# Edits to a minibinder against a winged helix-turn-helix protein from Guyparkeria

The binder covers a largely helical surface of a winged helix-turn-helix domain-containing protein from Guyparkeria, reaching onto an adjoining loop and strands. This surface mixes charged side chains with aromatic and small nonpolar ones. The binder, 91 residues long, meets it with its first and third helices. All structures here are predicted, and every statement about binding is computed from them rather than measured.

Target sequence: MQGPETRRQHSTAQAQGRSAEAQRARVLAHLRQHHRLTTIEARERLNVLHPAGRVFELRARGHRIETLWRTERDAAGNPHHVAEYVLMPGVAEVSQ

Starting binder sequence: DKILDELAKVMDSAWIEVINFIKEVAFEKNVDKKILKEGKKILKKKKKKELKKYKGKDKKKAKKIFKAYAKVHMNELDVSLDYLIEKAKAQ

Computed backbone of the complex, before any changes:
Amino acid sequence: MQGPETRRQHSTAQAQGRSAEAQRARVLAHLRQHHRLTTIEARERLNVLHPAGRVFELRARGHRIETLWRTERDAAGNPHHVAEYVLMPGVAEVSQ
Amino acid sequence: DKILDELAKVMDSAWIEVINFIKEVAFEKNVDKKILKEGKKILKKKKKKELKKYKGKDKKKAKKIFKAYAKVHMNELDVSLDYLIEKAKAQ
Repeated sequence: MQGPETRRQHSTAQAQGRSAEAQRARVLAHLRQHHRLTTIEARERLNVLHPAGRVFELRARGHRIETLWRTERDAAGNPHHVAEYVLMPGVAEVSQ
Repeated sequence: DKILDELAKVMDSAWIEVINFIKEVAFEKNVDKKILKEGKKILKKKKKKELKKYKGKDKKKAKKIFKAYAKVHMNELDVSLDYLIEKAKAQ
């Protein structure tokens, strides 16, 4: 028997892709490390073009993410009103 | 949740379509209302097509999720409009 049920995928390129799953992973990883993420940061640093949609999906999956409003500059220095997302601890993970 | 996952793909497709529209009109004057109108039109078409896939309780659930997601989608488009236009001009 030489055809085992292997669906080997080269996931490294997919992890860098634009799939919703990959984008949610990048957003969540950033929030776990830095606690906050603005929409401009998500677009420019994480290559997440629709951050509010990813946050909506993360909330539906049980993550406690609050939205704050602020002004932030884009890479060209222009100010914009943006959402800032803040990860609240304790969802799905038992601390201590 | 399979329904949420399918709708996420639909909403991503809608986002790409409105971004492409912004690229088409980025150098026109006074395009804000035109872009918001196109975004709503794209979502209306996606809603009609996608909800046909569901019956009964699943359709009720899909409709509720789509409505909530569409509000998030349009709010992000509205708030980000100047940024998205500037980005399209630079690309």

Edits always refer to binder residues. Each design is made from, and compared with, the parent sequence, meaning the best design up to that point.

## 1. p.Val79Thr and p.Glu86Asp

In helix 3, binder Val79 rests against target Trp69, while Glu86 hydrogen-bonds to target Asn78 and lies near the like-charged Asp74. The pair of edits is expected to enhance affinity, and this design becomes the parent sequence. Thr79 keeps the tryptophan contact. Asp86 trades Asn78 for target His80 but remains near Asp74. The shorter acid may fit better, although neither edit can be credited alone.

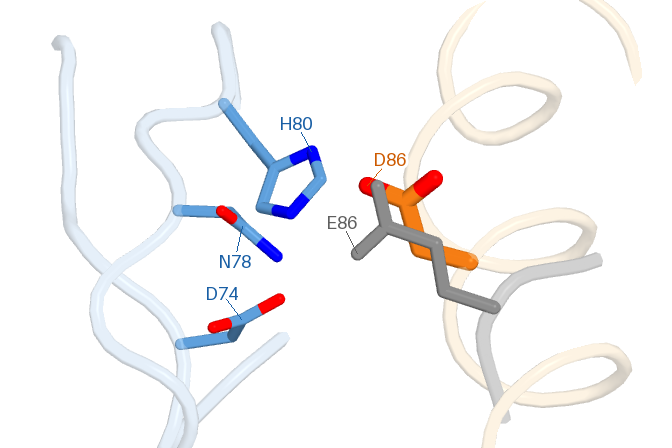
The p.Glu86Asp edit beside target Asp74, Asn78 and His80, with the old side chain gray, the new one orange and target residues blue. These views use one predicted model apiece and draw its polar contacts as dashes; the text goes by what most predictions agree on, which may be fewer bonds.

## 2. p.Asp5Lys and p.Glu76Leu

Binder Asp5, in helix 1, forms salt bridges with target Arg24 and Arg61. Glu76, in helix 3, pairs with target Arg43 and touches His50 and Ala52. Predicted binding is much weaker. Lys5 puts positive charge near Arg61, Leu76 lies against target Thr39, Pro51 and Ala52, and binder Ser80 loses its hydrogen bond to Arg43. Removing both acids from their arginine partners probably explains the drop.

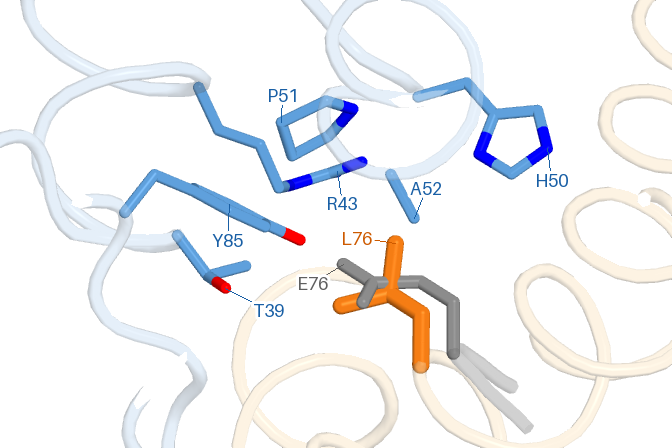
The p.Glu76Leu edit among target Thr39, Arg43, His50, Pro51 and Ala52.

## 3. p.Asp5Asn and p.His73Pro

These edits replace binder Asp5, the partner of target Arg24 and Arg61, and His73, which grazes target His50 from helix 3. The design ranks far lower. Asn5 offers only a neutral hydrogen bond to Arg61, and Pro73 makes no lasting target contact. The lost charge, a proline distorting the helix, or both could be responsible.

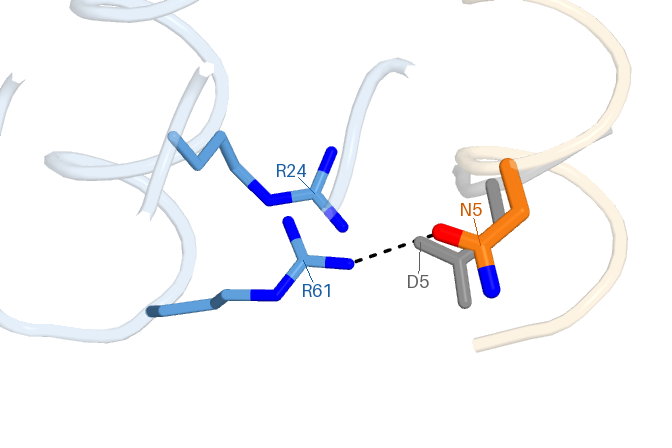
The p.Asp5Asn edit with target Arg24 and Arg61.

## 4. p.Ala8Lys and p.Tyr69Asn

Binder Ala8, in helix 1, touches target Glu57. Tyr69, in helix 3, covers target Gly53, Phe56 and Glu57, and hydrogen-bonds to Arg54, Glu57 and the Gly53 backbone. The result is a much poorer predicted binder. Lys8 still meets Glu57 but approaches target Arg24, Asn69 retains only Phe56, and binder Leu4 loses Phe56 and Glu57. Charge repulsion and reduced nonpolar coverage are both plausible causes.

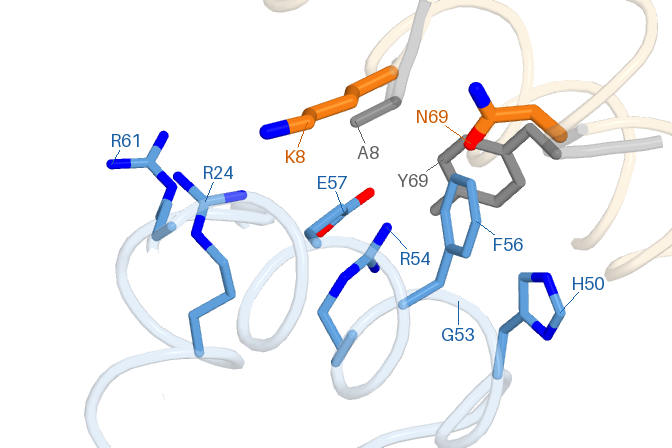
The p.Tyr69Asn and p.Ala8Lys edits with target Arg24, Gly53, Arg54, Phe56 and Glu57.

## 5. p.Leu4Trp

Near the start of helix 1, binder Leu4 lies against target Phe56 and Glu57. With tryptophan there, predicted binding is essentially unchanged, so the parent sequence is retained. Trp4 keeps Phe56 and exchanges Glu57 for target Ala60. The position apparently has room for a larger hydrophobic group but gains little from it.

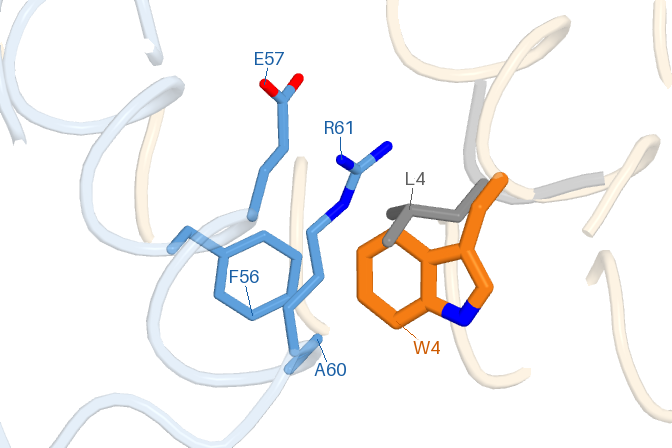
The p.Leu4Trp edit near target Phe56, Glu57 and Ala60.

## 6. p.Trp15Ile and p.Tyr69Ile

Binder Trp15, in helix 1, contacts target Leu49 and His50 and hydrogen-bonds to the Leu49 backbone. Tyr69 spans target Gly53, Arg54, Phe56 and Glu57. The design ranks about level with the parent sequence and is not carried forward.

Ile15 keeps only His50 and Ile69 only Phe56, and binder Glu76 loses its salt bridge to target Arg43. New contacts may compensate, including binder Ile19 with target Leu49 and binder His73 with target Gly53. The hydrogen bonds of the two aromatic residues seem dispensable in this combination.

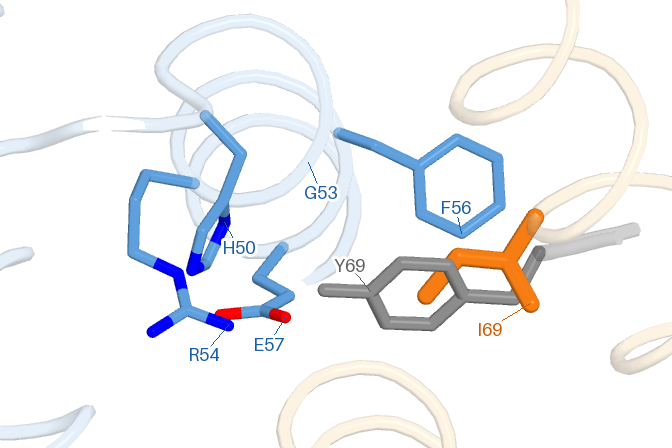
The p.Tyr69Ile edit facing target Gly53, Arg54, Phe56 and Glu57.

## 7. p.Asp12Ala and p.His73Leu

In helix 1, binder Asp12 forms a salt bridge with target Arg54, while His73 only brushes target His50. Together the edits are expected to reduce affinity sharply. Ala12 has no stable partner, whereas Leu73 settles against His50. The missing salt bridge is the likelier cause, though this design does not isolate it.

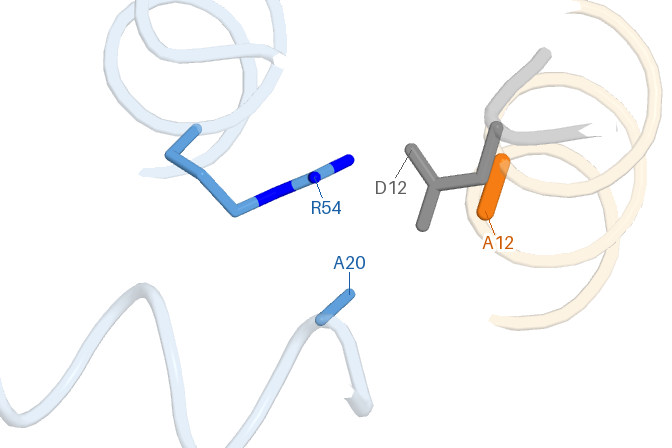
The p.Asp12Ala edit with target Ala20 and Arg54.

## 8. p.Asp82Pro

Binder Asp82, late in helix 3, hydrogen-bonds to target His80. Proline leaves the ranking much as it was, and the parent sequence stands. Pro82 makes only glancing contact with His80. The hydrogen bond probably contributes little, and any helix distortion may matter less this near the chain end.

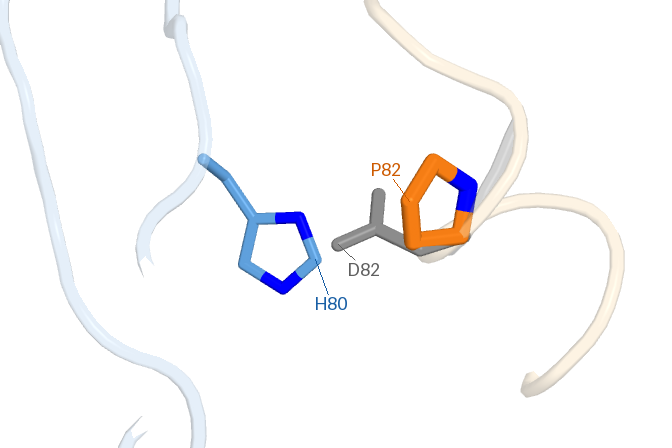
The p.Asp82Pro edit beside target His80, with the old binder laid onto the new pose.

## 9. p.Ile65Leu and p.Tyr83Gln

Both sites are in helix 3. Binder Ile65 skims target Phe56, and Tyr83 contacts target Ile40, Arg43, Asp74 and His80 while hydrogen-bonding to Glu44. The design is a comparable predicted binder and is not adopted. Leu65 remains marginal, and Gln83 hydrogen-bonds to Arg43. Binder Asp86 is no longer close to Asp74, and these changes may offset the lost ring contacts.

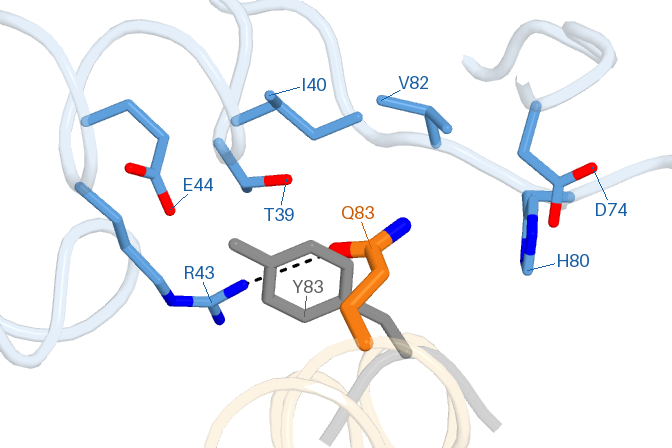
The p.Tyr83Gln edit among target Ile40, Arg43, Glu44, Asp74 and His80.

## 10. p.Asp12Arg

This edit reverses the charge of binder Asp12, the salt-bridge partner of target Arg54. Predicted binding becomes far weaker. Arg12 hydrogen-bonds to the backbone of target Arg18 instead, and binder Leu4 loses target Glu57. As the only edit, it supports the inference that Arg54 needs an acid opposite it.

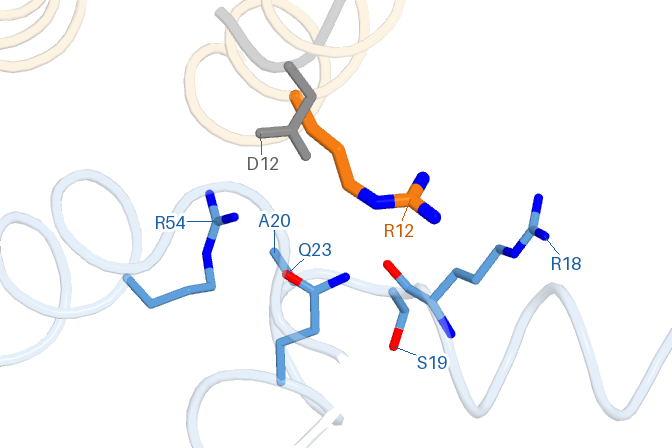
The p.Asp12Arg edit with target Arg18 and Arg54.

## 11. p.Glu76Phe

Binder Glu76 pairs with target Arg43 and sits against His50 and Ala52. Phenylalanine here ranks lower. The ring reaches target Thr39, His50, Pro51 and Ala52, but the salt bridge is gone, as are binder Ser80's hydrogen bond to Arg43 and binder Trp15's packing against target Leu49. Broader nonpolar contact does not seem to replace the polar pairing.

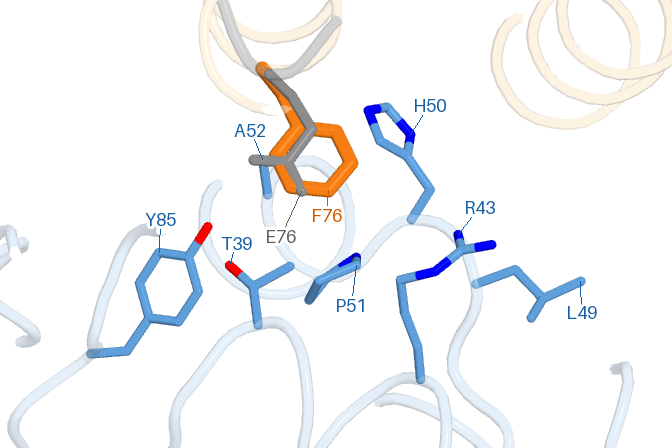
The p.Glu76Phe edit among target Thr39, Arg43, His50, Pro51 and Ala52.

## 12. p.Glu76Asn

The same binder glutamate, which meets target Arg43, His50 and Ala52, becomes a shorter, neutral amide. This edit is expected to reduce affinity. Asn76 hydrogen-bonds to His50 and touches Ala52 but no longer pairs with Arg43. Polarity alone appears insufficient without glutamate's charge and reach.

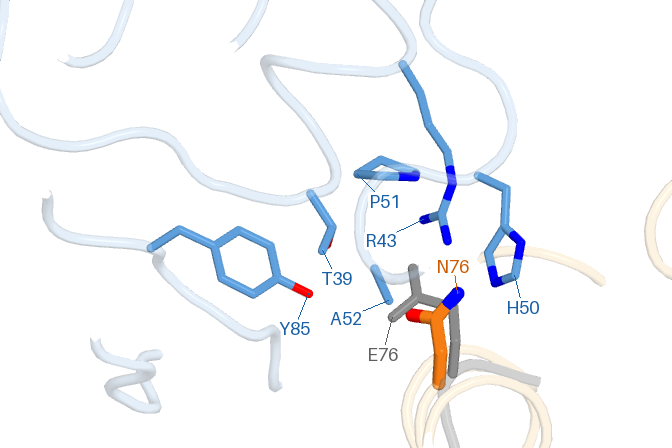
The p.Glu76Asn edit near target Arg43, His50 and Ala52.

## 13. p.Val72Ala

From helix 3, binder Val72 nestles against target Ala52 and Phe56. Alanine makes a poorer predicted binder. Ala72 hardly reaches either residue, which suggests that valine's branched side chain fills a useful space over this nonpolar patch.

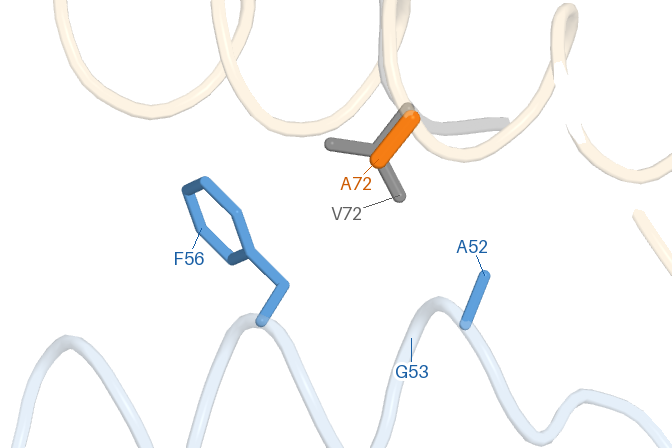
The p.Val72Ala edit opposite target Ala52, Gly53 and Phe56.

## 14. p.Asp12Tyr and p.Glu76Arg

Binder Asp12 and Glu76 form salt bridges with target Arg54 and Arg43, respectively. With both replaced, the design ranks far lower. The prediction cannot place the binder reliably, so no new contacts can be assigned. Losing both acids while adding positive charge against an arginine-rich surface is a plausible explanation.

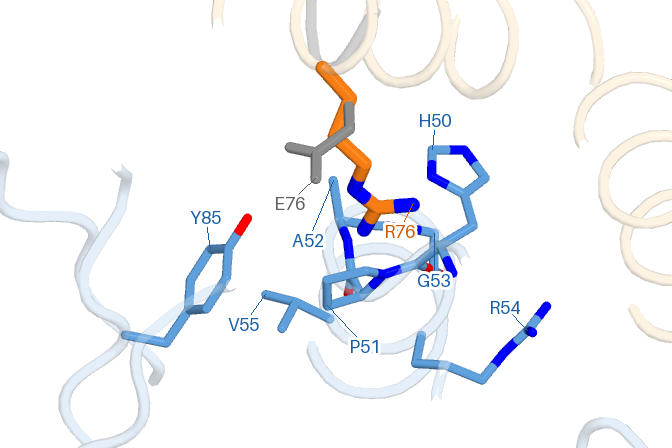
The p.Glu76Arg edit near target His50, Pro51 and Ala52, with the variant laid onto the earlier design's pose.

## 15. p.Val72Gly and p.Asp86Tyr

Binder Val72 contacts target Ala52 and Phe56, and Asp86 touches target His80 near the like-charged Asp74. Predicted binding is markedly weaker. Gly72 keeps only a faint contact with Ala52, while Tyr86 lies against Asp74 and His80. Glycine probably empties the nonpolar patch and loosens the helix, though the tyrosine may also contribute.

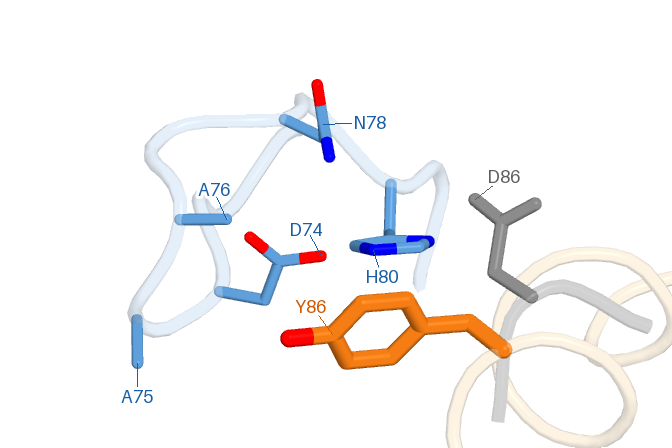
The p.Asp86Tyr edit beside target Asp74, Asn78 and His80.

## 16. p.Val72Tyr and p.Tyr83Trp

Larger side chains replace binder Val72, over target Ala52 and Phe56, and Tyr83, among target Ile40, Arg43, Glu44, Asp74 and His80. The combination is expected to reduce affinity. Tyr72 keeps both contacts and adds a hydrogen bond to target Arg59, whereas Trp83 retains only Arg43 and His80. Either ring may fit poorly, and their effects cannot be separated.

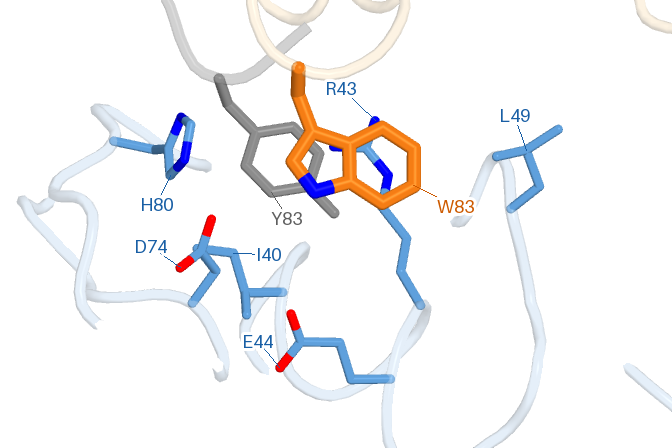
The p.Tyr83Trp edit among target Ile40, Arg43, Glu44, Asp74 and His80.

## 17. p.Asp5Glu and p.Tyr83Ala

Binder Asp5 bridges target Arg24 and Arg61, and Tyr83 reaches from target Ile40, Arg43 and Glu44 across to Asp74 and His80. This design ranks below the parent sequence. Glu5 pairs with Arg61 alone, and Ala83 touches only His80. Unlike glutamine, alanine cannot hydrogen-bond to Arg43, which may matter, as may the loss of Arg24.

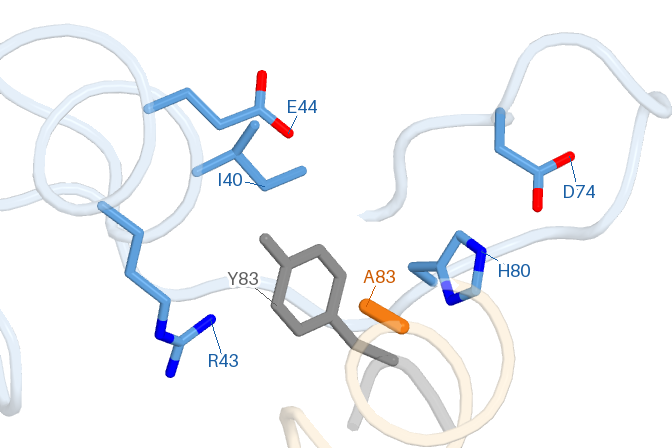
The p.Tyr83Ala edit with target Ile40, Arg43, Glu44, Asp74 and His80.

## 18. p.His73Phe

Binder His73 makes only light contact with target His50. Phenylalanine yields a better predicted binder, which becomes the parent sequence. Phe73 sits against His50, while binder Glu76 gains contact with target Pro51 and binder Tyr83 with target Glu44. A more hydrophobic ring probably covers His50 better. Leucine also reached it in design 7, where the loss of Asp12 may have masked any benefit.

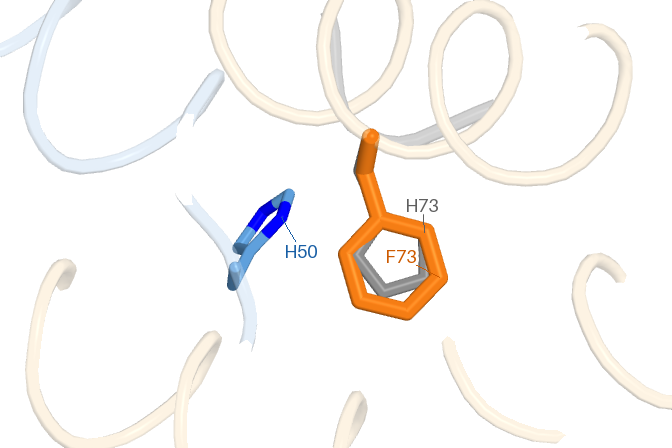
The p.His73Phe edit beside target His50.

## 19. p.Val72Glu

An acid replaces binder Val72 where it meets target Ala52 and Phe56. Predicted binding is weaker, and the parent sequence is kept. Glu72 scarcely contacts either residue and forms no salt bridge. Despite the target's many arginines, this patch appears to prefer a nonpolar partner.

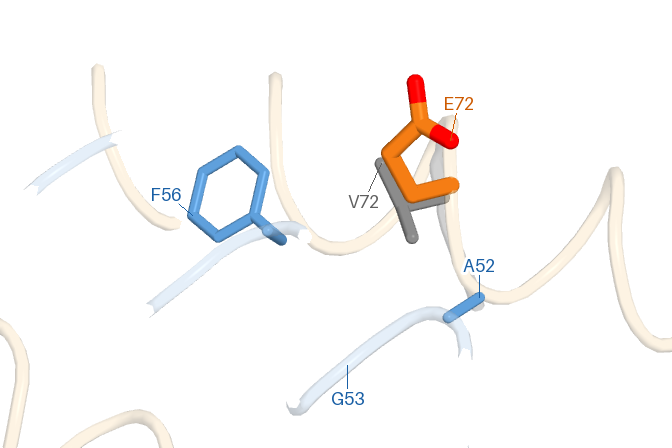
The p.Val72Glu edit opposite target Ala52, Gly53 and Phe56.

## What the predictions favor

The best design overall is design 18, which carries p.Val79Thr, p.Glu86Asp and p.His73Phe. It ranks far higher than the starting binder, and its interface is predicted with confidence.

Final binder sequence: DKILDELAKVMDSAWIEVINFIKEVAFEKNVDKKILKEGKKILKKKKKKELKKYKGKDKKKAKKIFKAYAKVFMNELDTSLDYLIDKAKAQ

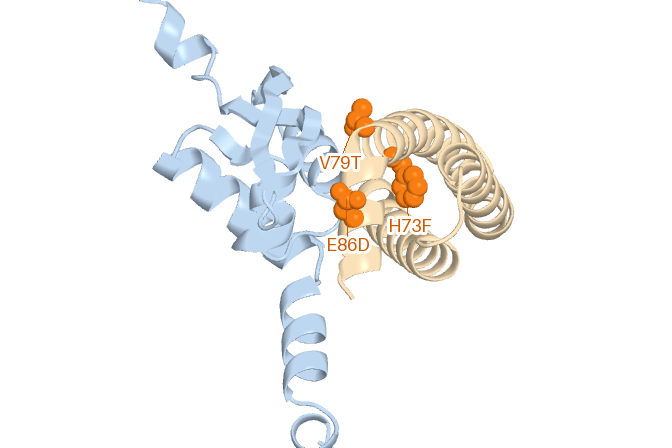
The whole final complex, with the target pale blue, the binder pale orange and side chains that differ from the start as orange spheres.

The predictions favor acids facing the target's arginines: binder Asp12 opposite Arg54, Glu76 opposite Arg43 and, on evidence from paired edits only, Asp5 opposite Arg61. They also favor nonpolar coverage nearby, with binder Val72 over target Ala52 and Phe56, and binder Phe73 against target His50. Binder Thr79 and Asp86 are supported only as a pair.

Other binder positions allow more choice. Position 4 accepts leucine or tryptophan, and position 82 tolerates proline. Trp15 and Tyr69 make extensive contacts, yet can be exchanged together for isoleucine. At position 83, tyrosine or glutamine, each able to hydrogen-bond to the target, appears acceptable.

The predictions argue against neutralizing or reversing the arginine-facing acids, even in return for wider packing, and against shrinking or charging position 72. Lysine at 8, asparagine at 69 and proline at 73 also warrant caution, although each was tried only alongside another edit.